A lone arginine stands out at this site on the target, an ABM domain-containing protein. It projects from a helix near a proline and a leucine, while a second helical stretch, rich in small residues, supplies much of the remaining surface. All structures and effects on binding below come from a model, and none has been measured.

Target sequence: MLLSKVKISPVAGKRQEILDILQSVRGPTLAASGCLESSIFEEHDDEFSIVYMEEWQSRAEMIVHIRSPLYSRVLKAMELSGRQPEIRFYDVSATEGLDLIECARSSISEVRQ

Starting minibinder, 85 residues: MKRAIILITAPDEEAIEKAEEEAELLEANGFEVKILSPDDPEYEEVVEELEEMGYAEELEEKGPLFVKYINEEGNESVSPFPPRN

Structure prediction before any mutation:
Amino acid sequence: MLLSKVKISPVAGKRQEILDILQSVRGPTLAASGCLESSIFEEHDDEFSIVYMEEWQSRAEMIVHIRSPLYSRVLKAMELSGRQPEIRFYDVSATEGLDLIECARSSISEVRQ
Amino acid sequence: MKRAIILITAPDEEAIEKAEEEAELLEANGFEVKILSPDDPEYEEVVEELEEMGYAEELEEKGPLFVKYINEEGNESVSPFPPRN
């Protein structure tokens, strides 16, 4: 499973344009083969950062998406960054849920063990 | 086959042009695209579906477009498409 993370620091006055562009990408991306998630985040205490994340079932499917005409919109949003965008791709070998928290905290309460 | 339904709630010249531009991009990305406006017989059915999905308030706002996406597995998602900036 692959995660892509793009962090954009908008040029003054371009924040809404970036959000509009990324919103237009989410729908088609979610319908693409192998897309598990597409999400836009805004930092609550810092209105200057926008984080765009995608989750992909396979690397091959993510690469097809990156090569597609649609992905030019993501590149356009990155161009509106006042600083160089922070871009990372994560290869995720395992996914865990709430049980991780419960197991990690079971040593605090003997009742749970 | 991936499909997209572009719904124009307030069909003016700008909204139609924007819908046609979006359709071209989606077709280039492998979608089969259909554009619906209030004059189309399928329009009310799609509006009713969007209301059931929780978009009733957005449908009453003056936003010209919604896009419903259907992937190859039949999973559906919807987004309001913002007006031209």

On the binder's first helix, Glu22 forms a salt bridge with that arginine, target Arg73. Binder Leu25 rests against target Pro69, Leu70 and Arg73, and binder Asn29 hydrogen-bonds to target Ser68 and the Leu70 backbone. Binder Leu26, Phe31, Tyr69, Asn71 and Phe81 together cover the target's other helical stretch, at Ser24, Gly27, Pro28 and Ala31.

## Step 1: E22L

With E22L, predicted affinity falls sharply. Leucine cannot replace the salt bridge from binder Glu22 to target Arg73, and the model no longer places the binder reliably. The charge pair probably helps anchor the helix. The starting design remains the running best.

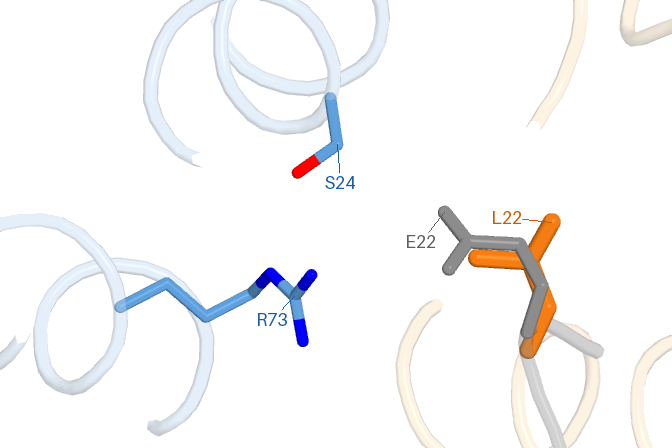
E22L near target Ser24 and Arg73, with the old side chain in gray, the new one in orange and target residues in blue. Each close-up shows one of several predicted models, with close polar atoms joined by dashes; the text goes by what most predictions agree on, which may be fewer bonds.

## Step 2: P80F

P80F ranks about the same as the running best. Neither proline nor phenylalanine at this position on the binder's fourth strand keeps a lasting contact with the target, so the new ring appears to add nothing here. The change is dropped.

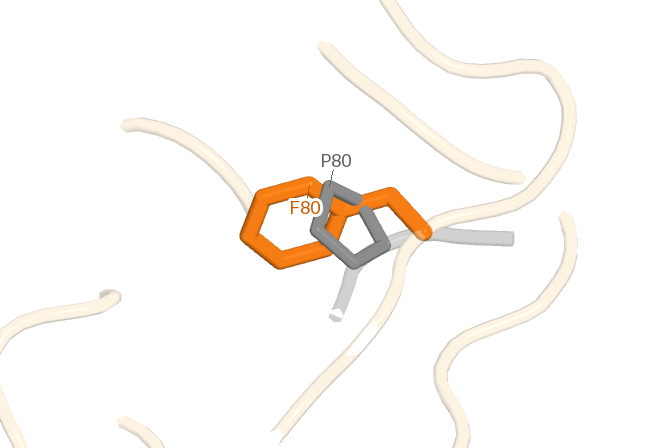
P80F, with no target residue close enough to draw.

## Step 3: A28L

A28L leaves predicted affinity essentially unchanged. Binder Ala28, on the first helix, only grazes target Pro69, whereas the longer leucine settles against it. An added nonpolar contact need not improve a design, and alanine stays.

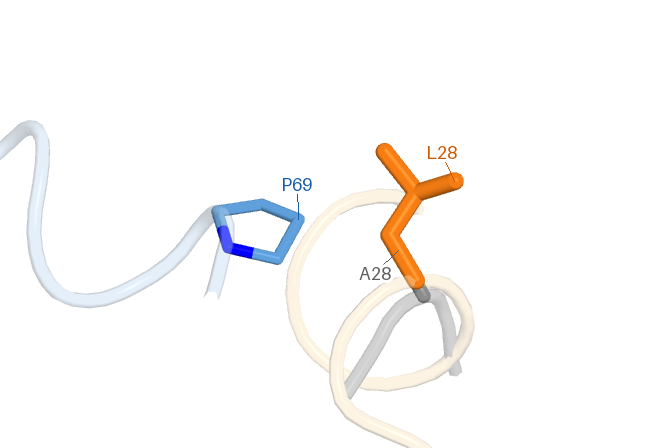
A28L beside target Pro69.

## Step 4: N71S

N71S ranks better and becomes the running best. On the binder's third strand, serine lies against target Ala31 just as asparagine does, while binder Phe81 gains a contact with target Arg73. The smaller side chain may let the two surfaces settle together more comfortably.

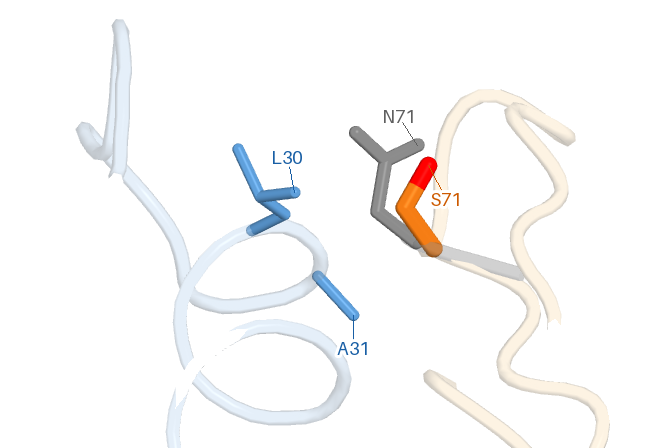
N71S with target Leu30 and Ala31.

## Step 5: F31Y+N85H

Predicted affinity decreases steeply with F31Y+N85H, and the binder's placement becomes uncertain. In the running best, binder Phe31 reaches from a loop to cover target Pro28 and Ala31, while binder Asn85 has no stable partner. A tyrosine hydroxyl might fit that nonpolar patch poorly, but the two changes cannot be separated. Neither is kept.

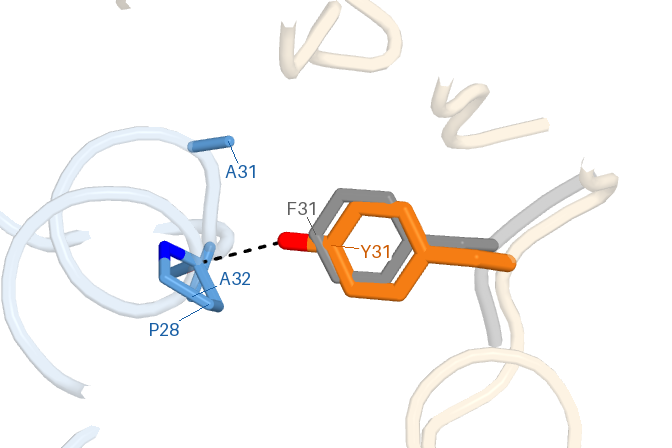
F31Y near target Pro28, Ala31 and Ala32.

## Step 6: N75R+P80F

Predicted affinity rises with N75R+P80F, and both changes go forward. Neither old residue has a regular partner, but binder Arg75 now hydrogen-bonds to the backbone of target Cys35, and binder Phe80 brushes target Gln23. Between them, binder Ser77 gains a bond to the target Gly27 backbone and a contact with Leu30. Binder Phe81 and Pro83 lose their contacts with target Arg73 and Asp20, respectively.

Arginine's long reach and hydrogen-bond donors suit exposed backbone carbonyls, though this step alone cannot assign the credit.

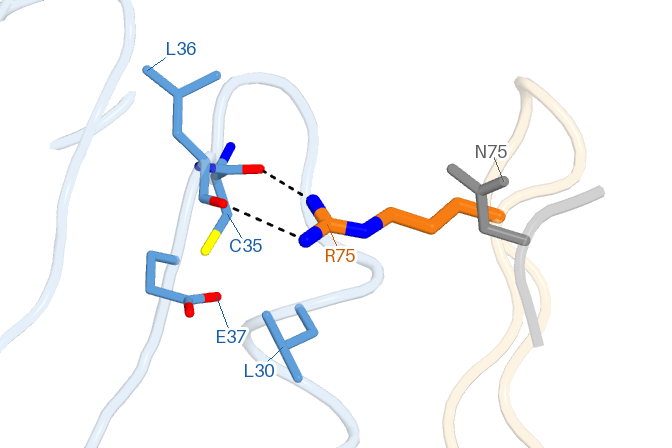
N75R with target Leu30, Cys35, Leu36 and Glu37.

## Step 7: V78A

V78A ranks better and joins the running best. Binder Val78 has no lasting target contact, and alanine only skims target Gln23 and Gly27. The gains lie nearby: binder Ser79 bonds to the target Gly27 backbone, the binder Phe80 backbone bonds to target Gln23, and binder Pro82 meets target Asp20. Removing bulk may let the fourth strand lie closer to the target helix.

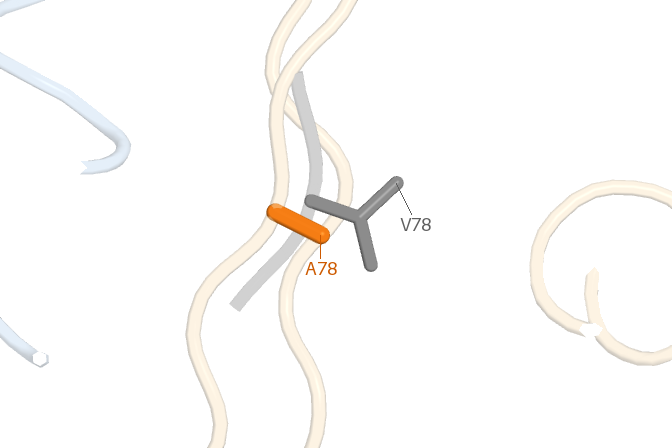
V78A, with no target residue within drawing range.

## Step 8: R75N

The reversion R75N ranks far worse. In the running best, binder Arg75 bonds to the backbones of target Cys35 and Leu36. Asparagine holds neither, presumably because it is too short, and binder Ser77 stops resting against target Gly27. This isolates the value of the arginine, which stays.

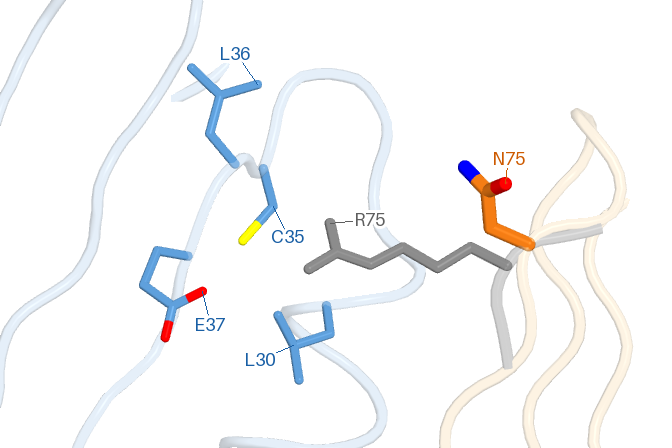
R75N near target Leu30, Cys35, Leu36 and Glu37.

## Step 9: S79T

With S79T, predicted affinity decreases. Binder Ser79 hydrogen-bonds to the backbones of target Gln23 and Gly27, whereas threonine leans on target Ser24 instead. The binder also loses the bond from its Phe80 backbone to Gln23 and the contact from its Pro82 to target Asp20. The extra methyl group probably turns the hydroxyl away from its partners, and serine is retained.

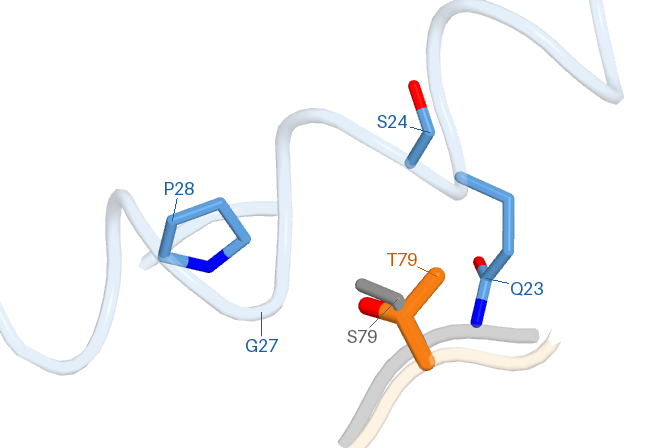
S79T with target Gln23, Ser24, Gly27 and Pro28.

## Step 10: R75S

Predicted affinity falls a long way with R75S. The bonds to target Cys35 and Leu36 disappear, as does the one from the binder Phe80 backbone to target Gln23. Like asparagine, serine is polar but short, which suggests that this position needs reach as well as a donor. Arginine stays.

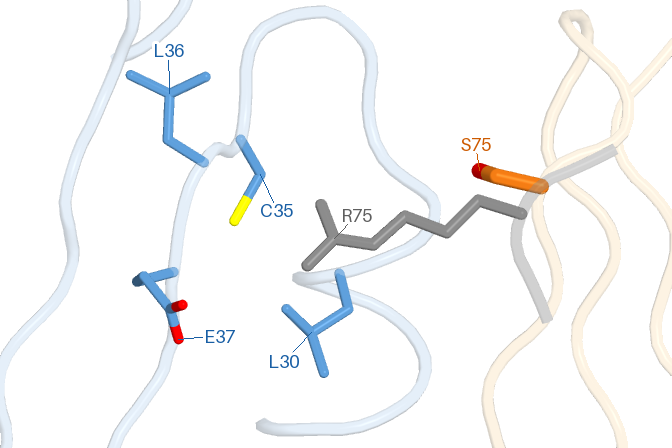
R75S beside target Leu30, Cys35, Leu36 and Glu37.

## Step 11: F80Q

F80Q ranks worse and is set aside. Binder Phe80 both lies against target Gln23 and bonds to it through the binder backbone, while glutamine sustains neither interaction. Binder Pro83 picks up Gln23, but binder Ser77 lets go of target Gly27 and Leu30. Although neutral in step 2, the ring may help position the strand now that its neighbours have changed.

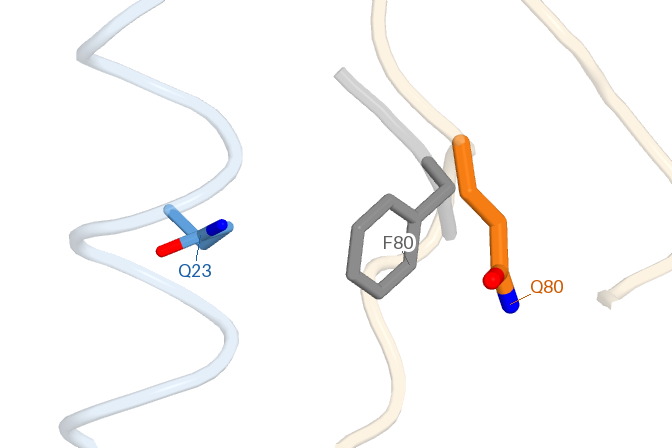
F80Q next to target Gln23.

## Step 12: E22D+F80H

E22D+F80H ranks far worse, so the running best stands. The shorter binder Asp22 still forms the salt bridge with target Arg73. Binder His80 makes only glancing contact with target Gln23, without the backbone bond, and binder Ser77 again loses target Gly27 and Leu30. The visible losses lie along the fourth strand, but either change could contribute to them.

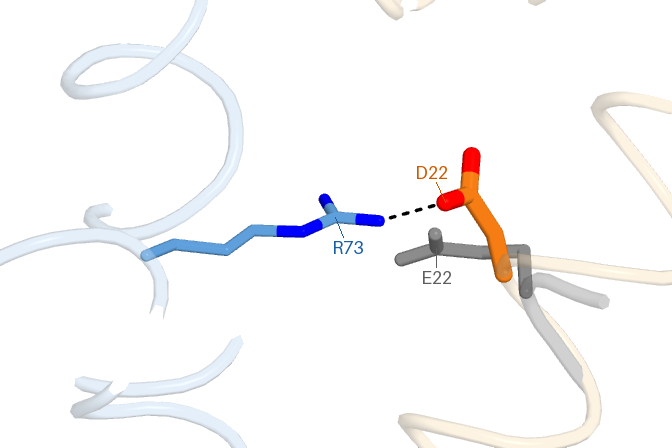
E22D facing target Arg73.

## Step 13: N29W+F80N

Under N29W+F80N, predicted affinity decreases greatly, and neither change is kept. The pair replaces binder Asn29, which bonds to target Ser68 and Leu70, and binder Phe80, the partner of target Gln23. No dependable bound arrangement emerges, so there are no new contacts to read. Crowding by tryptophan and loss of the phenyl ring are both plausible causes.

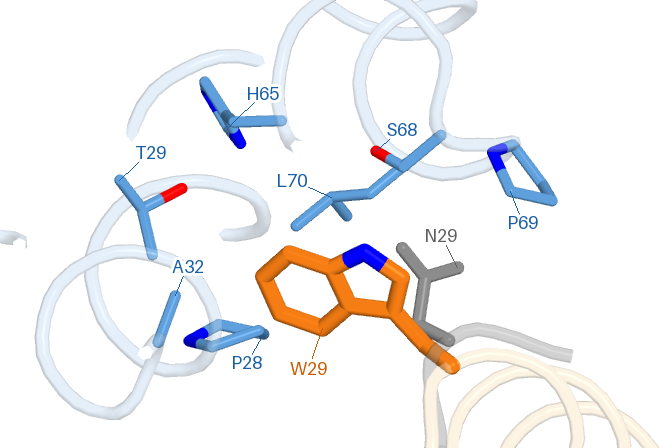
N29W among target residues including Pro28, Ser68, Pro69 and Leu70.

## Step 14: L25F

Predicted affinity falls with L25F. Phenylalanine touches the same target residues as leucine: Pro69, Leu70 and Arg73. Elsewhere, binder Asn29 and Phe80 lose their respective bonds to target Ser68 and Gln23, and binder Arg75 trades the backbone of target Cys35 for that of Ala32. The larger ring may nudge the whole binder out of position. Leucine stays.

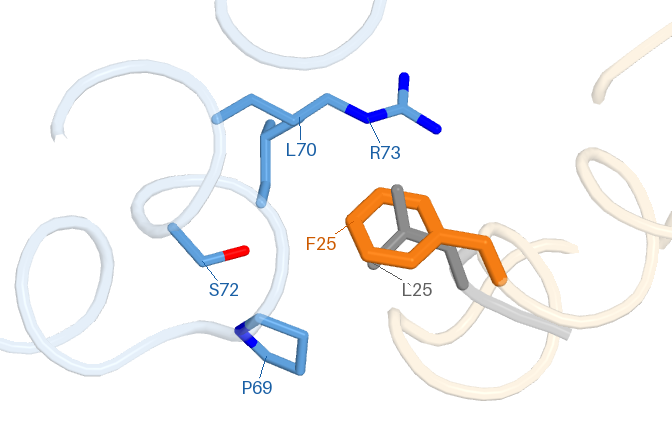
L25F with target Pro69, Leu70, Ser72 and Arg73.

## Step 15: N29V

With N29V, predicted affinity increases, giving a new running best. Valine gives up asparagine's hydrogen bonds to target Ser68 and Leu70 and sits against target Pro69. Binder Leu25 leaves that proline, and binder Ser79 loses its bond to target Gly27.

The contacts alone do not explain the gain. One possibility is that a compact nonpolar group suits the proline ring, while asparagine's bonds barely repay the cost of shedding water.

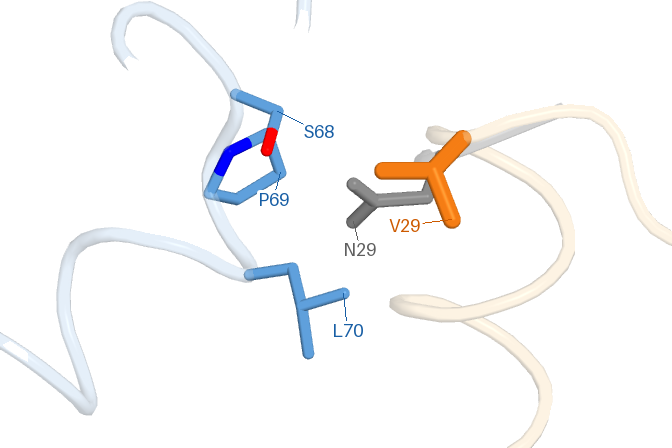
N29V beside target Ser68, Pro69 and Leu70.

## Step 16: E27R

E27R makes no appreciable difference to predicted affinity. Although it sits on the binder's first helix, position 27 does not consistently touch the target with either side chain, which probably explains why reversing its charge matters so little. Glutamate is retained.

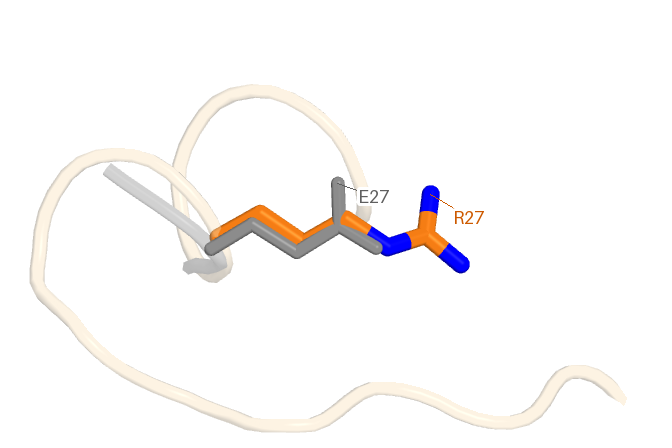
E27R, with no target residue near enough to show.

## Step 17: S79A

S79A ranks far worse and is discarded. Alanine still touches target Gln23 but lacks the hydroxyl that bonds to its backbone, and binder Ser77 loses its hold on target Gly27 and Leu30. Together with the threonine result, this suggests that position 79 needs a hydroxyl on a small, unbranched side chain.

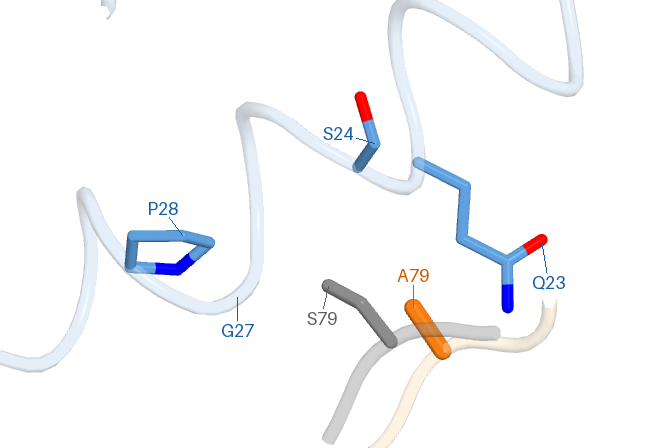
S79A near target Gln23, Ser24, Gly27 and Pro28.

## Step 18: E73Q

Predicted affinity holds roughly steady with E73Q. This binder loop position has no persistent target partner as glutamate or glutamine, so its charge seems unimportant to the interface. The running best is unchanged.

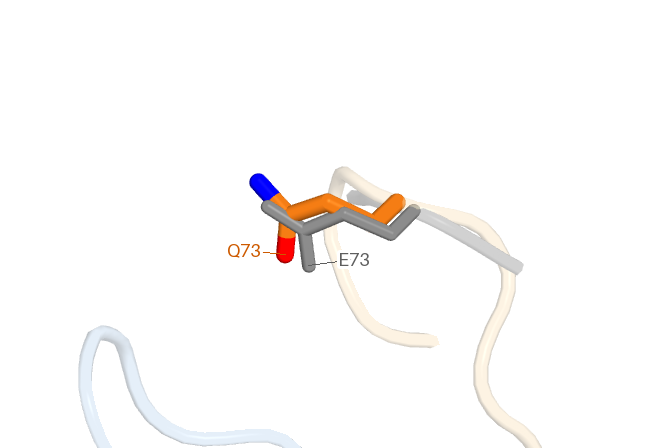
E73Q, with no target residue close enough to appear.

## Step 19: F81M

With F81M, predicted affinity falls steeply. Methionine keeps phenylalanine's contact with target Ser24, and binder Ser79 adds packing against target Gln23, yet binder Ser77 parts from target Gly27 and Leu30. The rigid ring may brace the strand in a way that a flexible chain cannot. Phenylalanine stays.

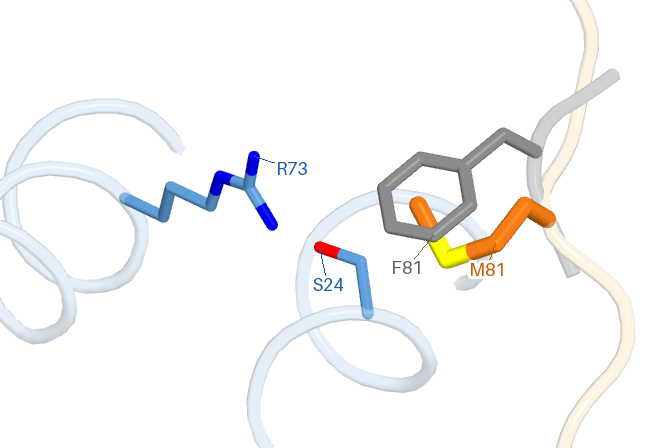
F81M with target Ser24 and Arg73.

## The final design

The overall best is the design from step 15. It carries N29V+N71S+N75R+V78A+P80F, ranks far better than the start and has a confidently predicted interface.

Final sequence: MKRAIILITAPDEEAIEKAEEEAELLEAVGFEVKILSPDDPEYEEVVEELEEMGYAEELEEKGPLFVKYISEEGRESASFFPPRN

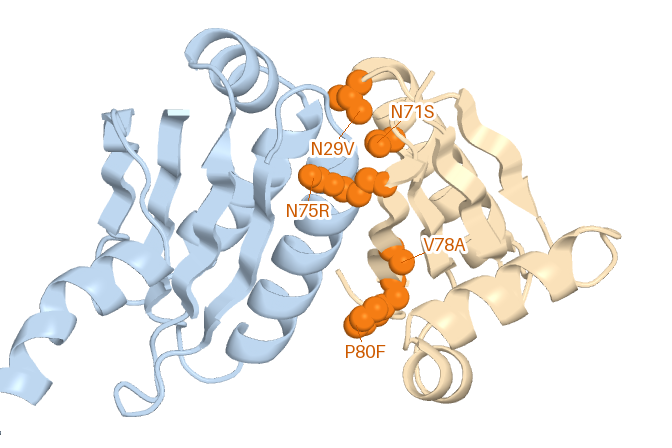
The final complex, with the target in pale blue, the binder in pale orange and side chains that differ from the start as orange spheres.

## What this target wants

On the binder's first helix, the predictions favor Glu22 opposite target Arg73, along with modestly sized nonpolar residues: Leu25, Leu26 and Val29 against target Leu70, Pro28 and Pro69, respectively. The binder's aromatic Phe31 and Tyr69 and small Ser71 cover the patch formed by target Gly27, Pro28 and Ala31.

Along the fourth strand, they favor hydrogen bonds to the target's backbone. The long binder Arg75 reaches target Leu30, Cys35 and Leu36, while binder Ser77 and Ser79 bond to target Gly27 and Gln23, with a small alanine between the serines. Binder Phe80, Phe81 and Pro82 continue the interface over target Gln23, Ser24 and Asp20.

In the binder, the predictions argue against replacing the acid at 22 with leucine, shortening Arg75, adding bulk at 25 or 78, removing or crowding the Ser79 hydroxyl, and exchanging the rings at 80 and 81 for flexible chains. Binder Asp22, Trp29 and Tyr31 are also suspect, though each ranks worse only as part of a pair.